Interviewer: What surface of the target does the binder cover?

Designer: A mostly helical face of the damage-inducible protein DinB from Bacteroidota, formed by stretches near the start, middle and end of the chain. All the structures and outcomes here are computed predictions, not measurements.

Interviewer: The target sequence is: MTDLIKLIDFNAWANTRIAERVQELPQELFVQHTGGSFPSIKATMRHLLEADWRWLHRWKGHAKVAIPDHWQTEDAISLIQLWLPVQQEMKSAILEWPSLGLEQVAIITQNNLSLNMSLADSVFHTVNHGSYHRGQLINMLRMLGQEAVQTDYLIYCMENS

The binder is a nanobody, numbered sequentially rather than by an antibody scheme, and starts as: QVQLQESGGGLVQSGGSLRLSCAASRNIIFFDTMGWYRQAPGNQRELVASIKYNGSTNYVDSVKGRFTISRDIAENTVYLQMNSLNPEDTAVYYCKGEQPFNLRSNEYWGKGTQVTVSS

Predicted starting complex, target first:
């Protein structure tokens, strides 16, 4: 449990650093495609928001999770206002997990496939998935001529020691 | 470096009203909790009101029903509306911001603004 909370704290720290940097961008760079086949910063962060939302609700015991229809994410501030609270709720959901009396995280995909996984594996996946897309976001910032940020787990550990 | 700057303090007669403002140098969406504290001479600094990221508020009993904390994300400002002021509300009022995922510092304070309530 303590190690899972540390991983969630790292993931939230890393996402917050990305959000702070992205909030400083002009709107045209936030939505700009970084080449024909590459997504925009907006699209990549929207994907992270949706993934984090699904894991949050799976940790709350909801196997099949829909994305709310009303989300507005066309600008950075609007997206970040949705995304940062999800990070804090994810920590609370992991802390409260034992009170649900569940042994595994149940998942029903959009294609109605059922699977179960340990809480630990779902947290490791969430953090690894976050690191994957944060790497893409950092690369997009550099491709747009923008200053990037460090989100490495080593940096988190050094600054938290 | 994050800076918080209070304004709106001053001298007011008992029963009067003031509105305090706290402007932040970082967008307030990055604070988990923002709040107002006060310190009268010879006393400890005490919580007055706080507001969380989800909009939930908390008040110390002595100000419930008289004070209202709010925030305006577009203006990047947190407010404290203070009504029905009495001389016991006289203090320096401080804005506080809490940033739960910042490694080096998780709390920031303004320099304070004086509120003086005359009888």
């Amino acid at each position: 449990m303590t190690d899972l909370i540390k991983l969630i704290d790292f993931n939230a720290w890393a996402n917050t650093r990305i959000a702070e940097r992205v909030q400083e961008l002009p709107q045209e760079l936030f939505v700009q495609h970084t080449g024909g086949s590459f997504p925009s910063i907006k699209a990549t962060m929207r994907h992270l928001l949706e993934a984090d939302w699904r894991w949050l609700h799976r940790w709350k015991g909801h196997a099949k999770v829909a994305i709310p229809d009303h989300w507005q994410t066309e600008d950075a501030i609007s997206l970040i206002q949705l995304w940062l609270p999800v990070q804090q709720e994810m920590k609370s959901a992991i802390l409260e997990w034992p009170s649900l009396g569940l042994e595994q995280v149940a998942i029903i995909t959009q294609n109605n496939l059922s699977l179960n996984m340990s809480l630990a594996d779902s947290v490791f996946h969430t953090v690894n998935h976050g690191s994957y897309h944060r790497g893409q976001l950092i690369n997009m910032l550099r491709m747009l001529g923008q200053e990037a940020v460090q989100t490495d787990y080593l940096i988190y550990c050094m600054e938290n020691s | 470096q994050v800076q918080l700057q209070e304004s709106g303090g001053g001298l007011v007669q008992s029963g009067g009203s003031l509105r305090l403002s706290c402007a932040a140098s970082r967008n307030i969406i990055f604070f988990d909790t923002m709040g107002w504290y006060r310190q009268a001479p010879g006393n400890q600094r005490e919580l007055v009101a706080s507001i969380k990221y989800n909009g939930s508020t908390n008040y110390v009993d002595s100000v419930k029903g008289r004070f209202t904390i709010s925030r305006d994300i577009a203006e990047n400002t947190v407010y404290l509306q203070m009504n029905s002021l009495n001389p016991e509300d006289t203090a320096v009022y401080y804005c506080k911001g809490e940033q739960p995922f910042n490694l080096r510092s998780n709390e920031y304070w303004g320099k304070g603004t004086q509120v003086t309530v005359s009888s």

What do Asp32Met and Phe101Leu do to it?

Designer: In the binder's CDR1 loop, Asp32 hydrogen-bonds to the target's Gln88; in CDR3, Phe101 packs against target Ala12, Gln87 and Gln88. Computed binding goes down, and the variant has no reliable placement. Losing either the polar bond or the aromatic ring could be responsible.

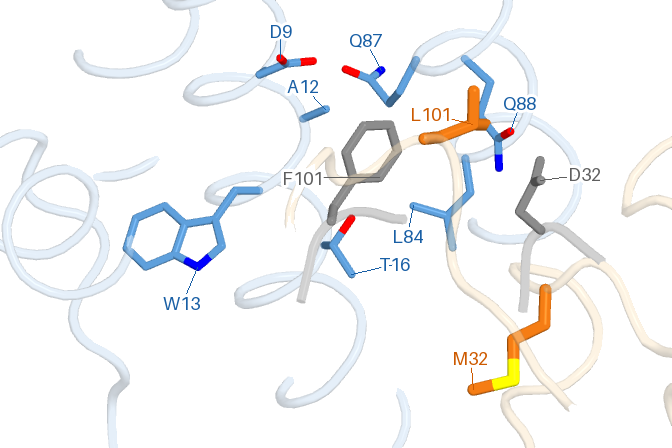
Asp32Met and Phe101Leu overlaid on the earlier pose near Ala12, Gln87 and Gln88, with old side chains gray, new ones orange and target residues blue. In every panel, a dashed line is a polar contact in that particular model; the discussion ignores those that don't recur across predictions.

Interviewer: What about Tyr53Phe?

Designer: Tyr53, in CDR2, rests against the target's Pro85 and Gln88. The variant is a poorer predicted binder, with an uncertain pose. Only the hydroxyl is removed, so it seems to matter, although the starting contacts don't show why.

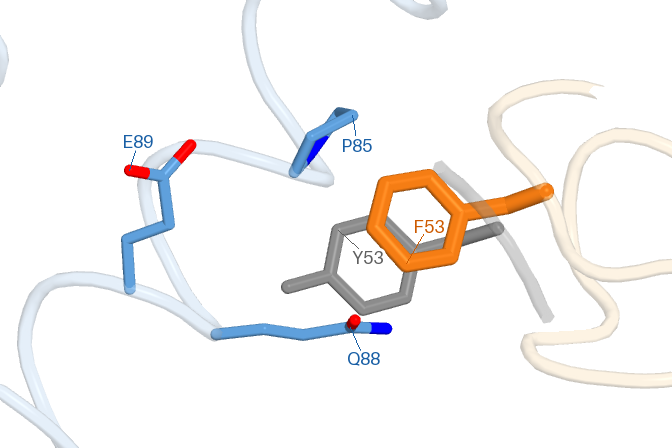
Tyr53Phe beside target Pro85, Gln88 and Glu89.

Interviewer: And Tyr53Arg?

Designer: This replaces the same ring on Pro85 and Gln88. Computed binding goes down, again without a dependable pose. A flexible, charged chain may be a poor stand-in for a flat ring with a polar tip.

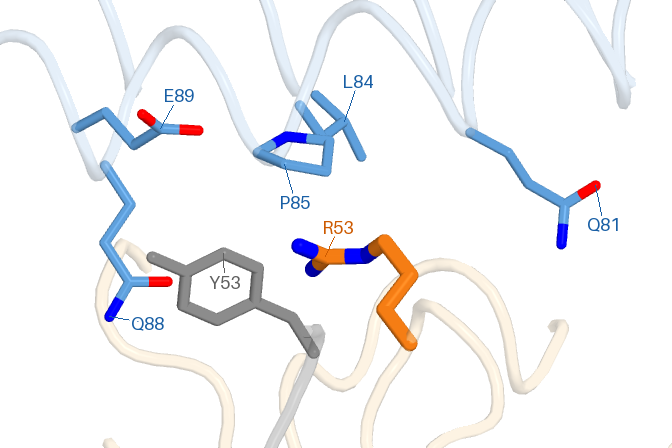
Tyr53Arg near target Pro85, Gln88 and Glu89.

Interviewer: How does Asn27Leu fare with Phe101Asn?

Designer: Asn27, in CDR1, only grazes target Gln23 and Ile77, while Phe101 lies against Ala12, Gln87 and Gln88. The pair gives a poorer predicted binder that finds no clear position. I suspect the lost ring, but the substitutions aren't separated.

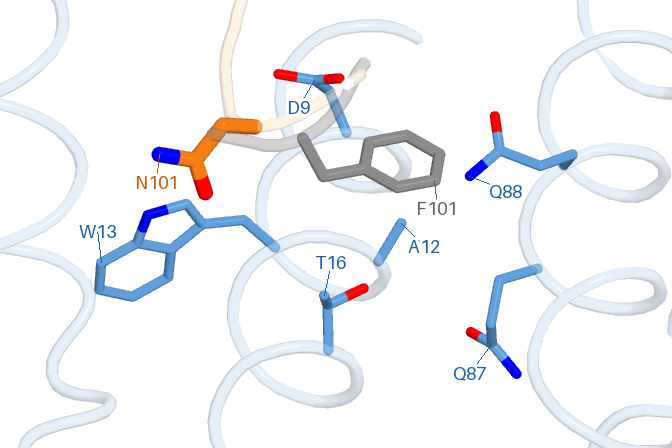
Phe101Asn near target Ala12, Gln87 and Gln88.

Interviewer: What happens with Asn102Gly and Leu103Thr?

Designer: Both are in CDR3. Asn102 has no consistent contact, and Leu103 packs against target Trp13, Tyr156, Glu159 and Asn160. Computed binding goes up, making this the best design so far. The backbone of Gly102 now hydrogen-bonds to target Asp9, and Thr103 hydrogen-bonds with Asn160. Together, the smaller residues may let the loop settle close enough to trade hydrophobic packing for polar bonds.

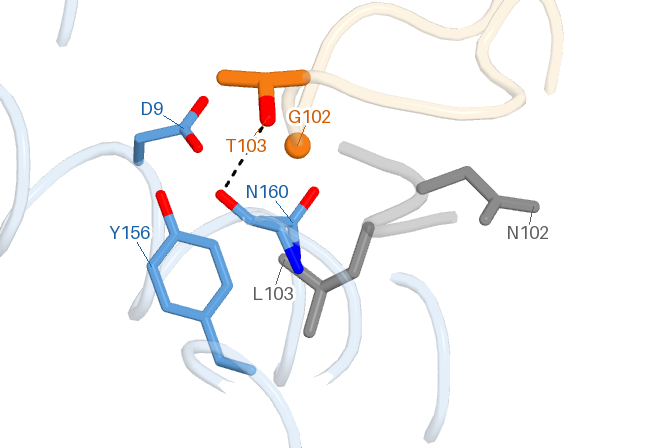
Asn102Gly and Leu103Thr near target Asp9, Tyr156 and Asn160, with the old binder overlaid on the new pose.

Interviewer: From there, what of Phe30Trp, Gly102Phe and Arg104Lys?

Designer: Phe30, in CDR1, sits among target Thr16, Ala19, Glu20, Gln23, Ile80 and Leu84. Gly102 bonds to Asp9, and Arg104 to the backbone of target Ser161. Computed binding goes down sharply, and no trustworthy pose emerges. The larger rings may crowd the interface, though lysine could also contribute.

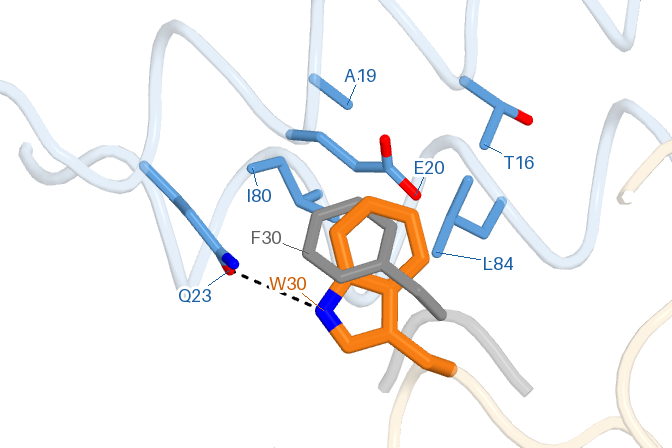
Phe30Trp among target Thr16, Ala19, Glu20, Gln23, Ile80 and Leu84.

Interviewer: What does Pro100Thr do?

Designer: Pro100, in CDR3, leans on target Gln88. The variant is a better predicted binder and becomes the best design so far. Thr100 itself just brushes target Asp9 and Lys91, but other contacts shift. Tyr53 gains a hydrogen bond to target Glu89, Phe101 leaves Gln87 and Gln88 and reaches Thr16, and Phe30 loses Ile80. Removing proline's backbone constraint probably lets the loop reseat.

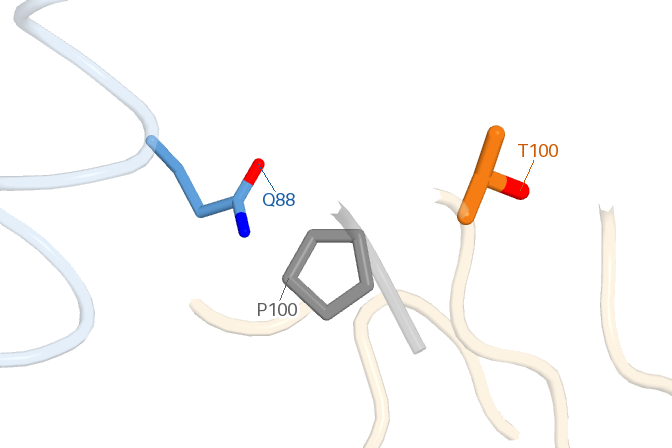
Pro100Thr beside target Gln88.

Interviewer: And Asp32Glu with Ser105Thr and Asn106Asp?

Designer: Asp32 still hydrogen-bonds to Gln88, while the two CDR3 residues make no lasting contact. Computed binding goes up, so all three carry forward into the best design so far. Glu32 packs against Gln88 without the hydrogen bond, and Thr105 and Asp106 stay clear of the target. These contacts don't explain the gain.

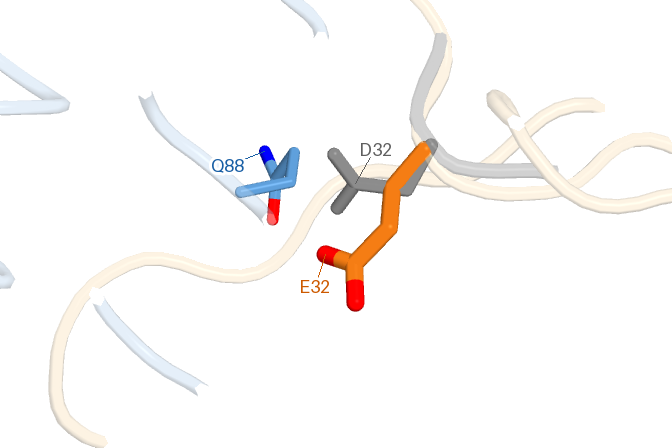
Asp32Glu beside target Gln88.

Interviewer: What comes of Phe101Ile?

Designer: By now Phe101 nestles against target Ala12, Trp13, Thr16 and Asn160. This is a far poorer predicted binder. Isoleucine keeps only Trp13. Phe30 regains Ile80, but the hydrogen bonds from binder Tyr53, Gly102 and Thr103 disappear. The ring seems to hold the binder where those bonds can form.

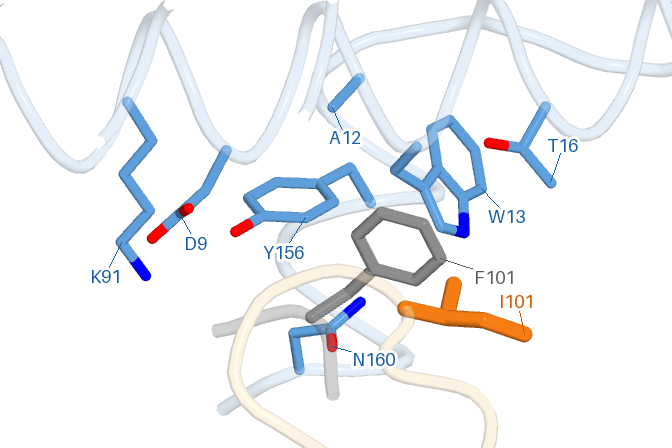
Phe101Ile near target Ala12, Trp13, Thr16 and Asn160.

Interviewer: How about Asn27Ser, Ile29Ser and Phe101Tyr?

Designer: Asn27 skims Gln23 and Ile77, Ile29 in CDR1 packs against target Ile80 and Gln81, and Phe101 occupies its site by Trp13. Computed binding goes down steeply, leaving the pose unresolved. Serine probably gives up useful hydrophobic contact at 29, and the added hydroxyl at 101 may also cost something.

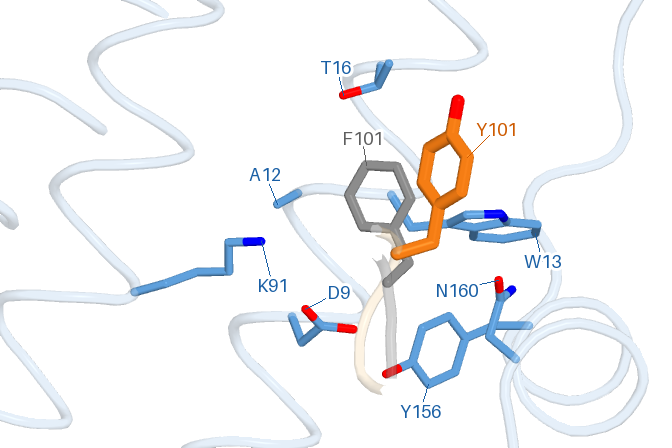
Phe101Tyr overlaid on the earlier pose near target Ala12, Trp13, Thr16 and Asn160.

Interviewer: And Phe101Val?

Designer: It replaces the ring touching Ala12, Trp13, Thr16 and Asn160, and yields a much poorer predicted binder. Like isoleucine, valine reaches only Trp13, and the same hydrogen bonds to Glu89, Asp9 and Asn160 vanish. Being hydrophobic is apparently not enough; a short, branched side chain doesn't span this site.

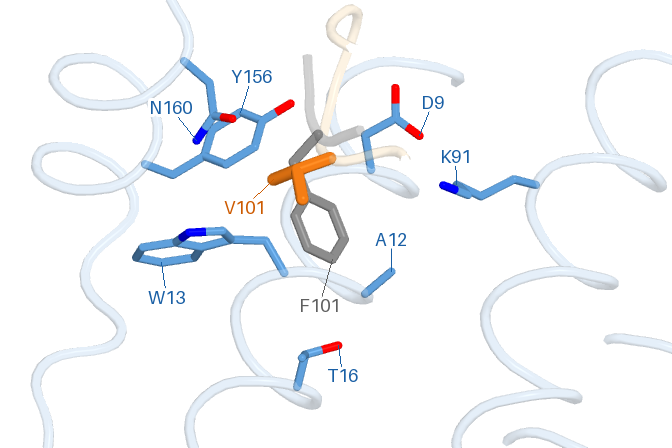
Phe101Val near target Ala12, Trp13, Thr16 and Asn160.

Interviewer: What about Ile29Leu, Phe30Tyr and Phe101Trp?

Designer: Ile29 touches Ile80 and Gln81; Phe30 touches Thr16, Ala19, Glu20, Gln23 and Leu84; Phe101 lies by Trp13. Computed binding goes down. Leu29 loses Ile80, Tyr30 adds hydrogen bonds to Gln23 and the backbone of Ala19 and Glu20, and Trp101 keeps phenylalanine's partners. Binder Arg104 also stops packing against Asn160. The new bonds may not repay the lost packing and the cost of stripping water from a hydroxyl.

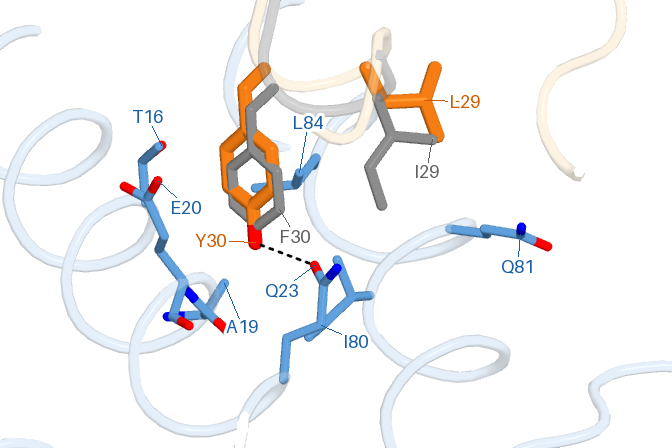
Ile29Leu and Phe30Tyr near target Ala19, Glu20, Gln23, Ile80 and Gln81.

Interviewer: What does Glu32Tyr do?

Designer: Glu32 rests against Gln88. With tyrosine, computed binding goes down a long way, and the binder has no convincing placement. The ring may be too bulky here, or the negative charge may matter.

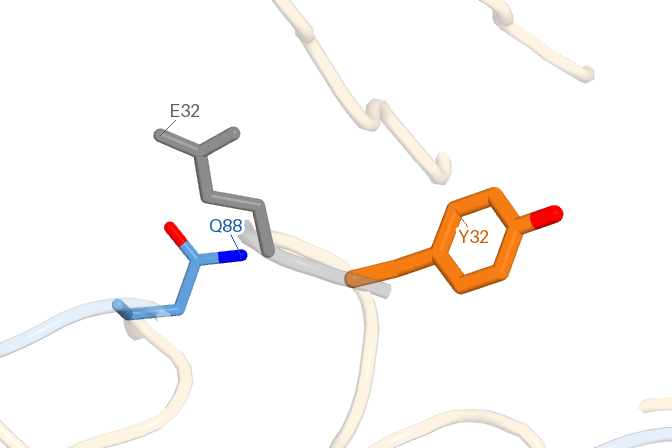
Glu32Tyr overlaid on the earlier pose beside target Gln88.

Interviewer: And Phe30Tyr with Thr103Phe?

Designer: Phe30 fills the patch between Thr16, Gln23 and Leu84, and Thr103 shares a backbone-to-backbone hydrogen bond with Asn160. The result is a far poorer predicted binder whose position is unclear. Tyr30 can be accommodated in the earlier variant, so I suspect that Phe103 pushes CDR3 away, though neither is tested alone.

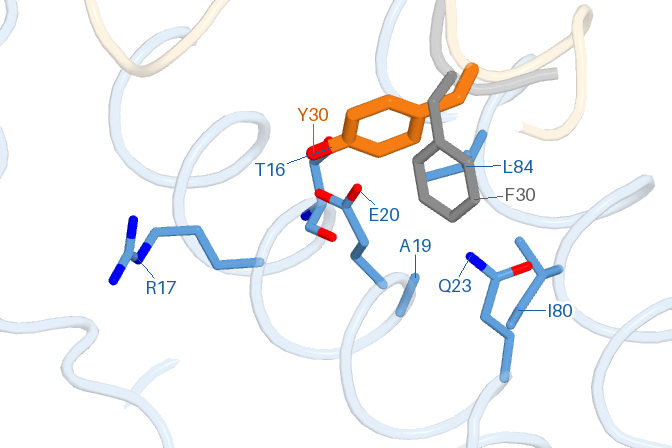
Phe30Tyr overlaid on the earlier pose near target Thr16, Ala19, Glu20, Gln23 and Leu84.

Interviewer: How do Glu32Asn, Gly102Asn and Thr103Arg fare?

Designer: The old residues contact Gln88, Asp9 and Asn160, respectively. Computed binding goes down heavily, with no credible pose. Larger side chains may obstruct the close backbone approach of CDR3, and the acid at 32 is lost too.

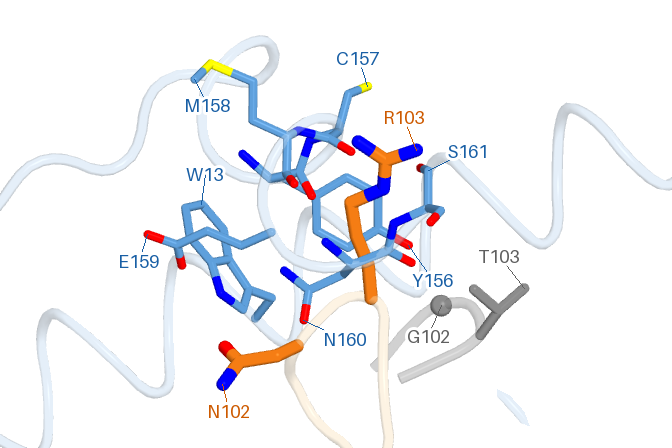
Gly102Asn and Thr103Arg overlaid on the earlier pose near target Trp13, Tyr156 and Asn160.

Interviewer: What about Gly102Ser by itself?

Designer: Gly102 bonds to Asp9 through its backbone. Serine makes a poorer predicted binder. It keeps that bond and adds one to the backbone of Asn160, and Phe101 now touches Asp9, but Thr103 loses its own bond with Asn160. Even a small side chain seems to disturb the neighbouring backbone pairing.

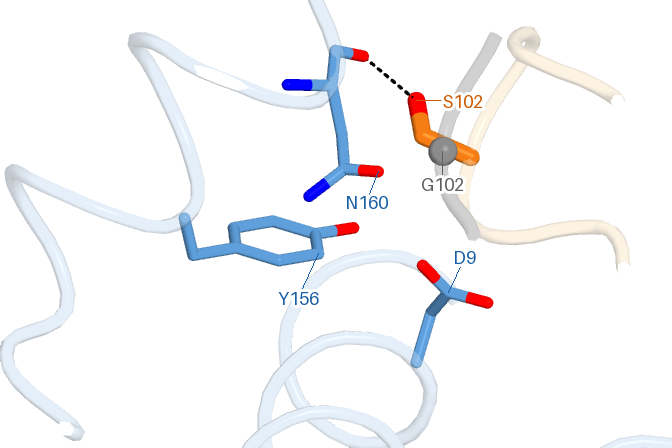
Gly102Ser near target Asp9, Tyr156 and Asn160.

Interviewer: And Phe101Tyr with Arg104Glu?

Designer: Phe101 contacts Ala12, Trp13, Thr16 and Asn160; Arg104 now hydrogen-bonds to the backbone of Glu159 and packs against Asn160. Computed binding goes down by a wide margin. Tyr101 keeps most of the packing, touches Asp9 and hydrogen-bonds to Thr16. Glu104 still meets Asn160 but loses the bond to Glu159. Placing an acid near that glutamate is plausibly unfavorable, although tyrosine may share the blame.

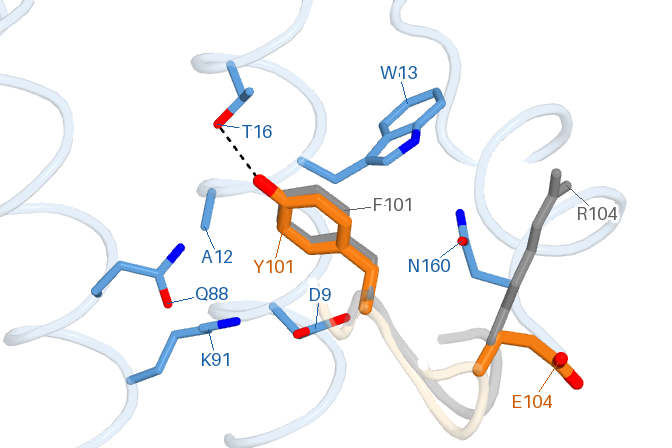
Phe101Tyr and Arg104Glu near target Asp9, Trp13, Thr16 and Asn160.

Interviewer: Which design is best overall?

Designer: The one carrying Asp32Glu, Pro100Thr, Asn102Gly, Leu103Thr, Ser105Thr and Asn106Asp. It is a far better predicted binder than the start, with a confidently modelled interface.

Its sequence is: QVQLQESGGGLVQSGGSLRLSCAASRNIIFFETMGWYRQAPGNQRELVASIKYNGSTNYVDSVKGRFTISRDIAENTVYLQMNSLNPEDTAVYYCKGEQTFGTRTDEYWGKGTQVTVSS

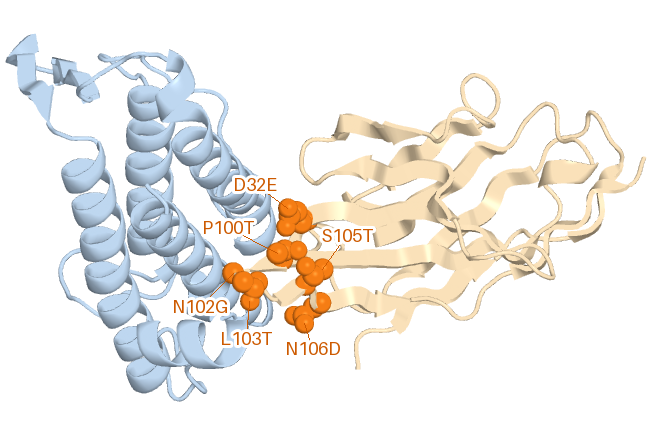
The whole final complex, with the target pale blue, the binder pale orange and side chains that differ from the start as orange spheres.

Interviewer: So what does this target want from a binder?

Designer: The predictions favor an aromatic anchor, Phe101, against the target's Ala12, Trp13, Thr16 and Asn160. Around it they favor threonine over proline at binder position 100, and small residues, Gly102 and Thr103, whose backbones bond to Asp9 and Asn160. Arg104 follows, reaching the backbone of Glu159.

Across the rest of the face, the favored design packs binder Phe30 between target Thr16, Gln23 and Leu84, Ile29 against Ile80 and Gln81, and framework Ile73 against Gln81. Binder Arg26, never varied, forms a salt bridge with target Glu20. Glu32 meets target Gln88, and Tyr53 lays its ring on Pro85 and Gln88 while hydrogen-bonding to Glu89.

The clearest things to avoid, by these predictions, are isoleucine or valine at 101, tyrosine at 32, serine at 102, and phenylalanine or arginine at 53. Bulky residues at 102 or 103, larger rings at 30 or 101 and an acid at 104 also look unfavorable, though that evidence comes only from combined substitutions.